Mutations in a minibinder against a DUF4325 domain-containing protein

The target is a DUF4325 domain-containing protein from Gammaproteobacteria.

Target sequence: MSYINVAKEFSRTPFGRDEHDGPNNGTRFRKERLLPELRKNQGREAVVTVDFNGIALVIGSSFFEEAFGGLVRIEHYNKEELLRKLKIIARTPIYEIQIKKFISEADTENR

Starting binder sequence: MTLEELLVAQEEFLQEFRDRKRLYKSLAKSSSGGARNFYRKVHDAAKENESLLEDYLRSLRRRIRRYRRSGLPSNQ

The predicted pose of the binder on its target:
């Protein structure tokens, strides 16, 4: 039910952690796109799909860590719940691999 | 999609990353100020993406080799 098209709804060029890196950053994506969809599905097992098709080719790891790792570090979501609820669509498996890694490791990396 | 089809698709995608890495390095060299700093950051991200995909491809090639050696019918 919940679906986010990154290229159409946020930016074709997602990049960086926060406003110091540019306007289409991971903090903004987390707050403006991820949180609203996760809140709509709070208390349910509904999947939130994040589709990266149509973006420019390059997304840096800092965007993924801030947007998705920040759900655990800053927003305090349960990491196992996120791994069940998030579905990633992309041209390459390396985006999903990074996202799942950052969610899984978030507490360790920020201590 | 078969593992071999996935391999071909990801090898093509790796070439796209390498082309973009070269483009952003060139753009950084020919730019100044904020534009140069931006292109350097994107170039670094492209290098990171390239490395991750190369690692993934190495793992995928090992899986294909193991698959070929192991024979599938034992699971049937």
């Amino acid at each position: 039910m919940s679906y986010i098209n990154v290229a159409k709804e946020f930016s074709r060029t997602p990049f960086g952690r926060d406003e110091h890196d540019g306007p289409n950053n991971g903090t903004r994506f987390r707050k403006e796109r991820l949180l609203p969809e996760l809140r709509k599905n709070q208390g349910r097992e509904a999947v939130v799909t994040v589709d990266f098709n149509g973006i420019a080719l390059v997304i840096g790891s800092s965007f993924f860590e801030e947007a998705f790792g920040g759900l655990v570090r800053i927003e305090h979501y349960n990491k196992e719940e996120l791994l069940r609820k998030l579905k990633i669509i992309a041209r390459t498996p390396i985006y999903e691999i990074q996202i799942k890694k950052f969610i899984s490791e978030a507490d360790t990396e920020n201590r | 999609m078969t593992l071999e089809e996935l391999l071909v698709a990801q090898e093509e995608f790796l070439q796209e990353f390498r082309d973009r890495k070269r483009l952003y390095k060139s753009l950084a060299k020919s730019s100044s100020g904020g534009a140069r700093n931006f292109y350097r950051k994107v170039h670094d991200a492209a290098k990171e993406n390239e490395s991750l995909l190369e690692d993934y491809l190495r793992s995928l090639r090992r899986r294909i080799r193991r698959y070929r050696r192991s024979g599938l019918p034992s699971n049937q």

All structures and effects described here are computed predictions for the binding interface, not measurements.

The first variant carries E48S in the binder's second helix, and predicted affinity falls. E48 hydrogen-bonds to target S61, including its backbone, whereas serine makes no lasting target contact, probably because it is too short. A new contact between binder F38 and target F15 does not compensate, and E48 stays.

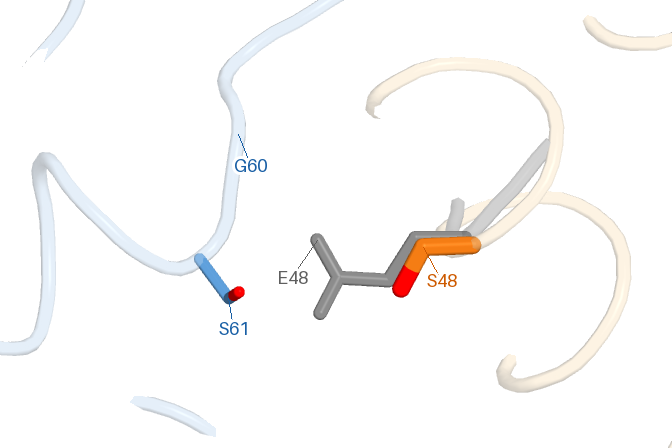
E48S near target G60 and S61, with the old side chain in gray, the new one in orange and target residues in blue. Dashes in these pictures mark polar contacts in a single prediction; the discussion ignores those that don't recur across predictions.

Q10N, in the first helix, ranks far lower than the starting design. Q10 hydrogen-bonds to target T92 and the backbone of R91, and rests against T92 and P93. Asparagine keeps the amide but is one carbon shorter and only grazes T92 and P93, suggesting that reach matters here. The mutation is dropped.

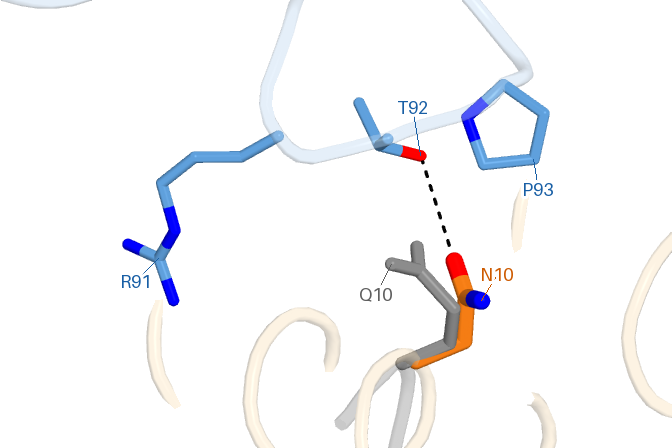
Q10N with target R91, T92 and P93.

With R20Q, also in the first helix, predicted affinity rises. The arginine contacts only target L57. Glutamine keeps that contact, touches V58 and hydrogen-bonds to its backbone, so a neutral amide appears to suit this loop. Contacts also shift nearby: binder Y24 and V42 replace F13 and F17 against target L57, binder F38 meets target F15, and binder A46 leaves V58. This variant becomes the best design so far.

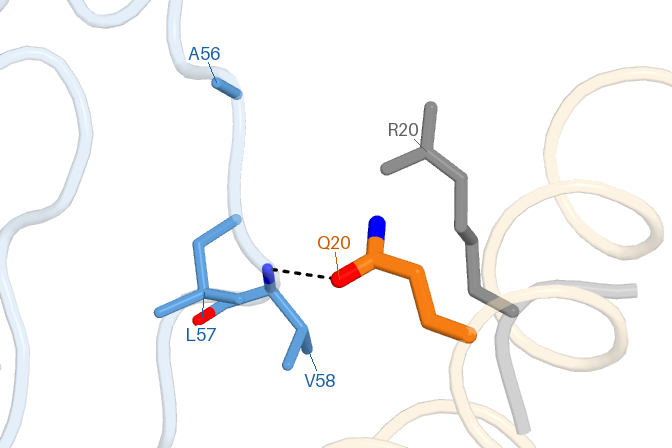
R20Q with target A56, L57 and V58.

Adding F13V to the first helix has a positive predicted effect. Valine touches target R91 and T92 just as phenylalanine does, so the ring seems dispensable. Binder F17, Q20 and A45 lose contact with target Y95, V58 and F15, respectively, and the contacts do not explain the gain. The best design so far now carries both R20Q and F13V.

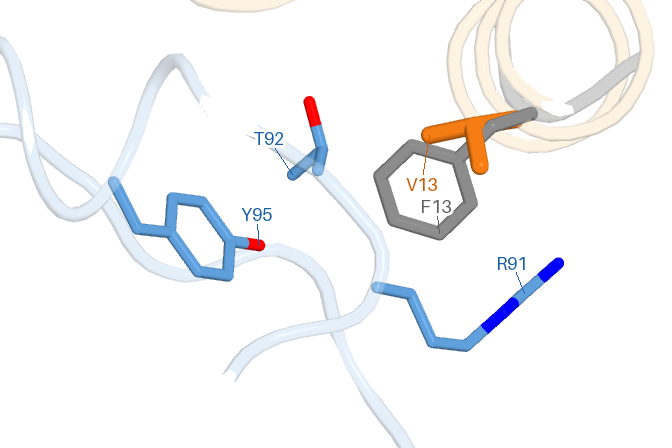
F13V with target R91, T92 and Y95.

F38Y, in the second helix, leaves predicted affinity about the same. Either ring lies against target F15, and the added hydroxyl finds no hydrogen-bond partner on the target. F38 is retained.

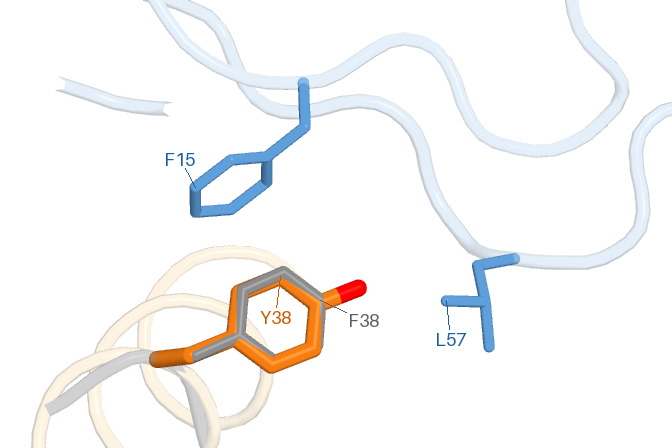
F38Y with target F15 and L57.

The S30A variant ranks about level with the best design so far. Neither serine nor alanine at this first-helix position makes sustained contact with the target, which fits the neutral result. The mutation is not carried forward.

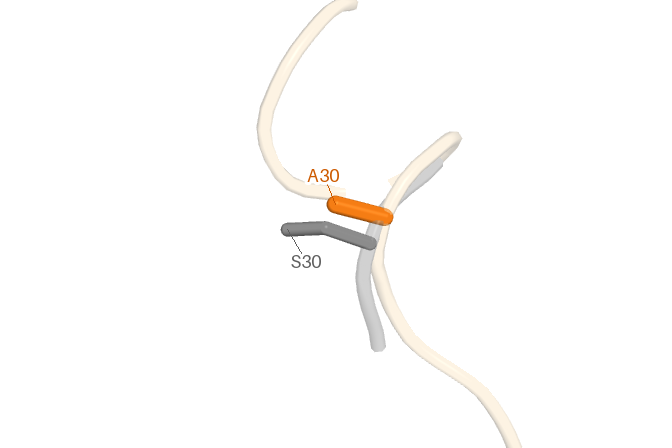
S30A, with no target residue close enough to be drawn.

For Q10L, the predicted effect is roughly neutral. Leucine gives up the hydrogen bonds to target R91 and T92 and touches only P93, while binder Q20 and L52 gain contacts with target V58 and I94. Nonpolar contact may offset the loss, and the hydrogen bonds are evidently not essential in the model. Q10 is kept.

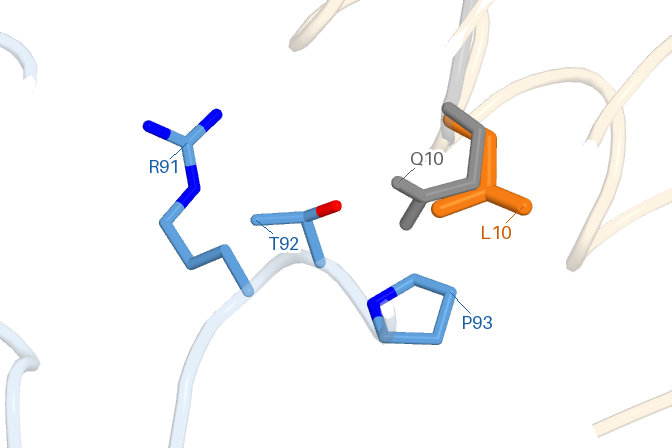
Q10L with target R91, T92 and P93.

Q20M makes the design far less likely to bind, by the model. Methionine lacks the amide that hydrogen-bonds to the backbone of target V58, which may contribute. However, the variant cannot be placed reliably on the target, so its contacts are unknown. It is discarded.

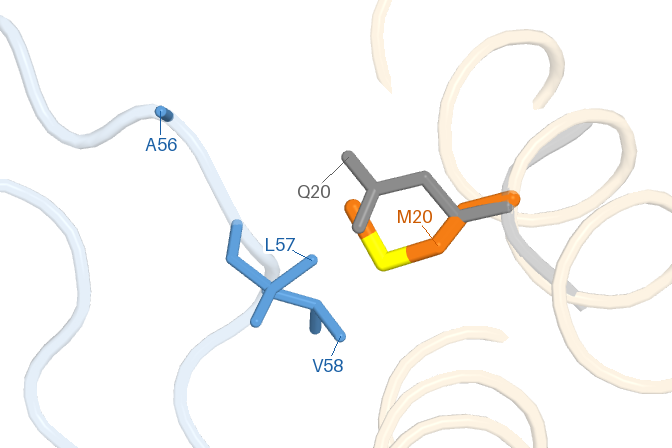
Q20M laid onto the earlier design's pose, with target A56, L57 and V58.

Q20K is inferior by the score. Lysine touches target V58 but loses both the backbone hydrogen bond and the L57 contact, and binder N49 no longer bonds to target Q98. Glutamine stays. It outranks arginine, methionine and lysine here, and a plausible reason is that its amide pairs well with the loop's backbone.

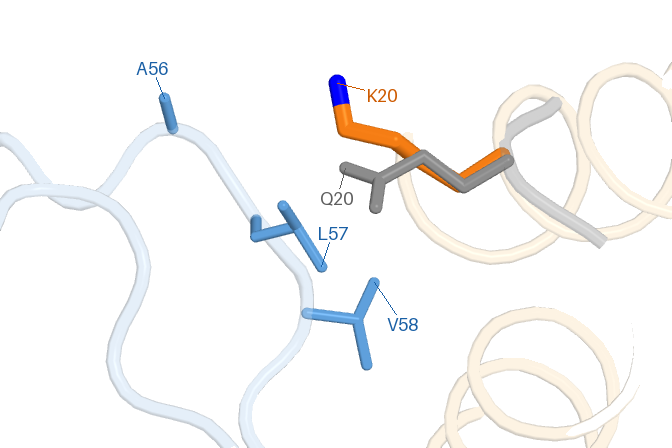
Q20K with target A56, L57 and V58.

V42M, in the second helix, produces little change in predicted affinity. Methionine keeps valine's contact with target F15 and trades L57 for V58. Binder E16 and F17 replace Q20 and Y24 against target L57, and Q20 loses its backbone hydrogen bond. This rearrangement may compensate for the lost bond, but it brings no net gain, and V42 remains.

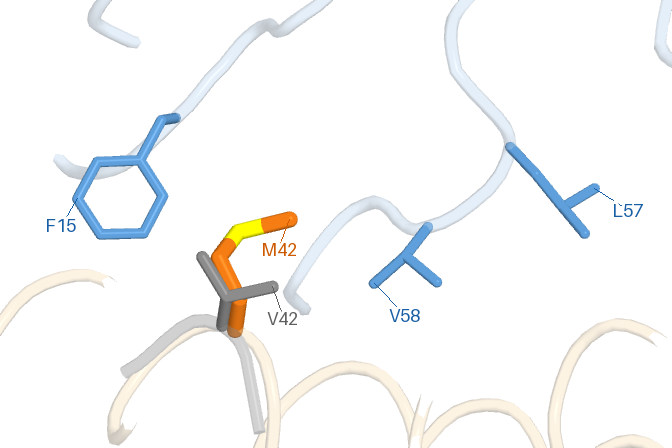
V42M with target F15, L57 and V58.

With N49H in the second helix, predicted affinity falls sharply. N49 sits against target V58 and I94 and hydrogen-bonds to Q98 and the backbone of I59. Histidine preserves all of these and adds Y95, while binder Q20 loses target L57. The contacts do not account for so large a drop, though the ring may crowd a site that fits a small amide. N49 is retained.

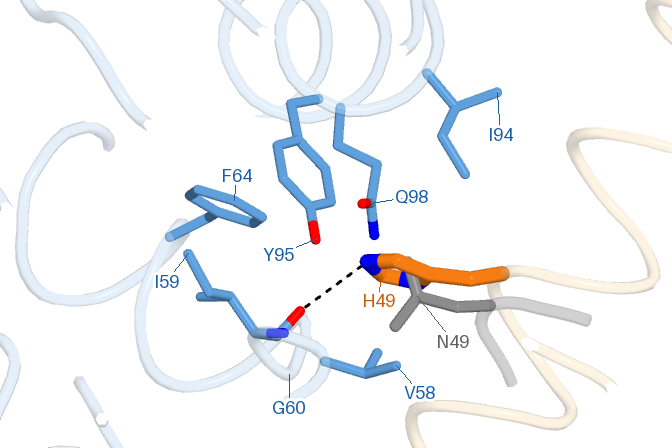
N49H with target V58, I59, G60, F64, I94, Y95 and Q98.

Y24I, in the first helix, has a negative predicted effect. Both side chains touch target L57, but in the variant binder N49 loses its contact with target V58 and its hydrogen bond to Q98. The broad tyrosine ring may seat the binder better than branched isoleucine does, and Y24 stays.

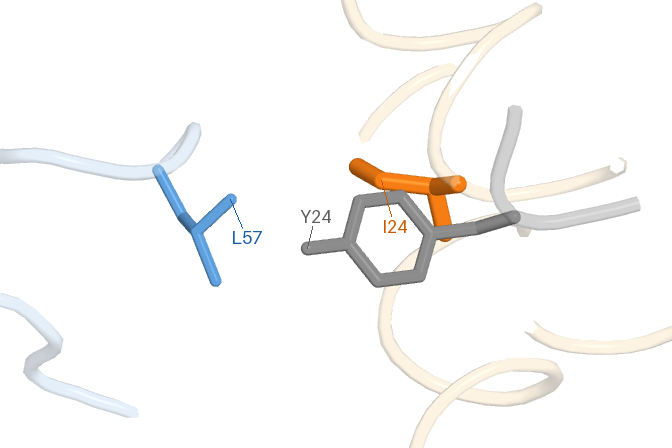
Y24I with target L57.

The L53M variant, altered in the second helix, ranks lower than the best design so far. Methionine still meets target I94, and binder F17 and L52 gain contacts with target Y95 and I94. However, binder Q10, N49 and Y56 lose their links to target P93, Q98 and I97, respectively. Leucine's shape probably positions the binder better along this target helix, and it is kept.

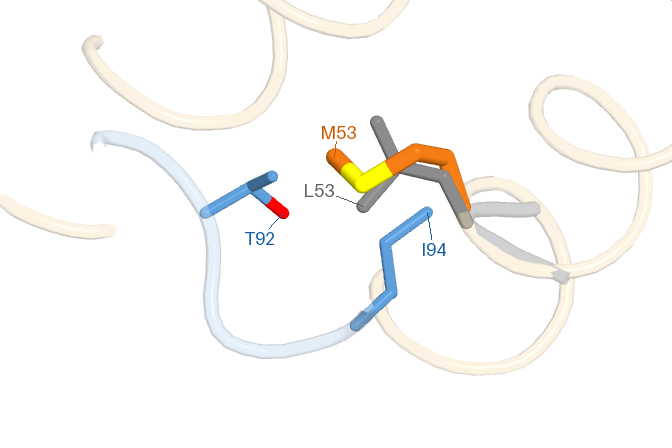
L53M with target T92 and I94.

A45W, also in the second helix, is less likely to bind, by the model. Alanine only brushes target V58 and G60, whereas tryptophan lies against F15, G16 and G60. At the same time, binder Q20 loses target L57, and binder N49 loses target V58 and the bond to Q98. The bulky ring seems to add contact at the expense of the existing fit, so the mutation is dropped.

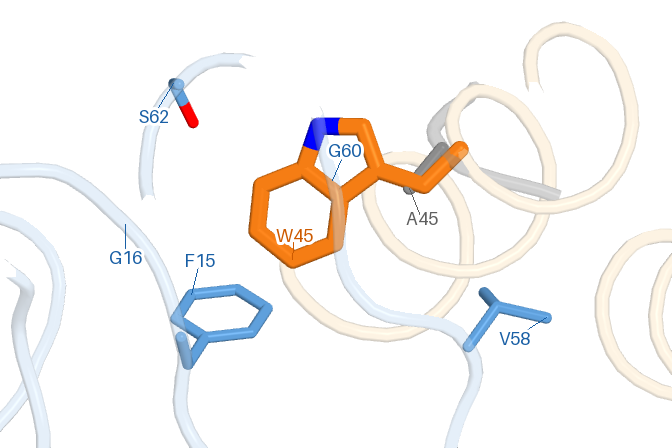
A45W with target F15, G16, V58, G60 and S62.

Q10M is far inferior by the score. Methionine reaches target T92 and P93 but forms neither of glutamine's hydrogen bonds, and binder Y56 loses target I97. Leucine also lacks those bonds and ranks about level, so their loss alone cannot explain this result. The position appears sensitive to exact side-chain shape, and Q10 remains.

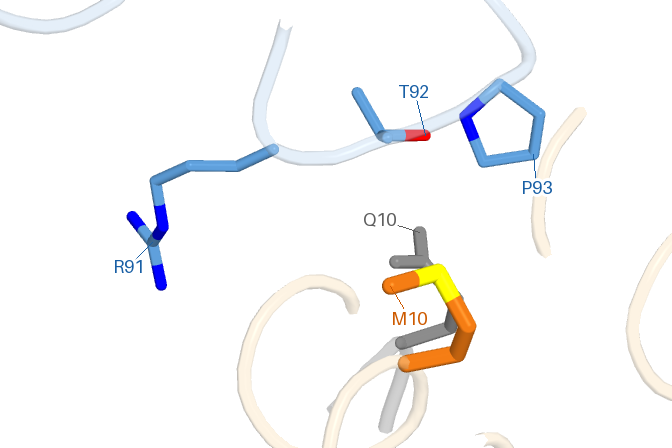
Q10M with target R91, T92 and P93.

A46I, in the second helix, lowers predicted affinity. Isoleucine makes fuller contact with target V58, which alanine only skims. However, binder V13 loses target R91 and T92, and binder Q20 loses target L57. The added bulk may push the first helix away from the target, and A46 is retained.

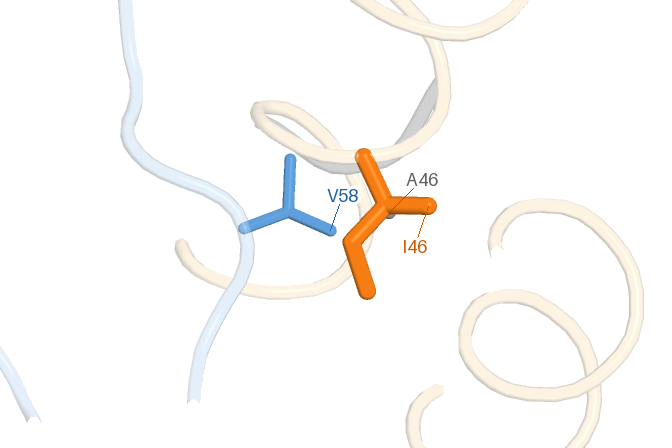
A46I with target V58.

The best design overall carries R20Q and F13V. It ranks far higher than the starting design, and its interface is predicted with confidence.

Final binder sequence: MTLEELLVAQEEVLQEFRDQKRLYKSLAKSSSGGARNFYRKVHDAAKENESLLEDYLRSLRRRIRRYRRSGLPSNQ

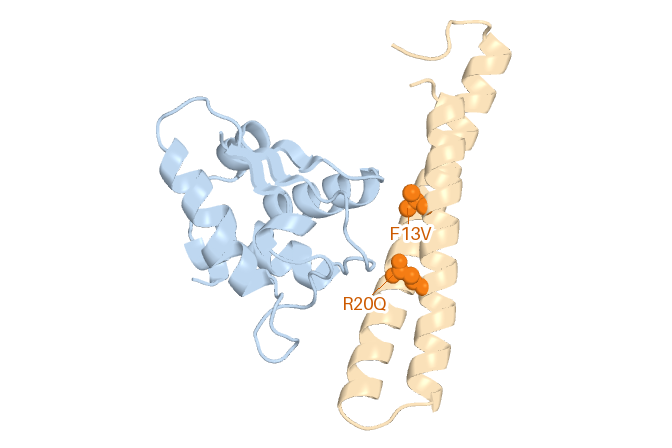
The final complex, with the target in pale blue, the binder in pale orange and the side chains that differ from the start as orange spheres.

Against this target, the predictions favor polar side chains of the right length, set among nonpolar contacts. On the binder, these are glutamine at 20 for the backbone of target V58, glutamate at 48 for target S61, and asparagine at 49 for target Q98 and the I59 backbone. At binder position 10, glutamine suits target R91 to P93, and leucine is tolerated. Binder E16 and K41 form salt bridges with target R91 and D21, although neither is tested by mutation.

For the nonpolar contacts, the predictions favor valine over phenylalanine at binder position 13, tyrosine at 24 against target L57, and leucine at 53 against target I94. Target F15 accepts phenylalanine or tyrosine at binder position 38 and valine or methionine at 42. Binder F17, L52 and Y56, also untested, cover target V58, P93, I94, I97 and Q98.

The binder substitutions to avoid, by the model, are asparagine or methionine at 10, methionine or a positive charge at 20, isoleucine at 24, serine at 48, histidine at 49 and methionine at 53. Positions 45 and 46 favor alanine over the larger residues tried, whose extra local contacts come with losses elsewhere in the interface.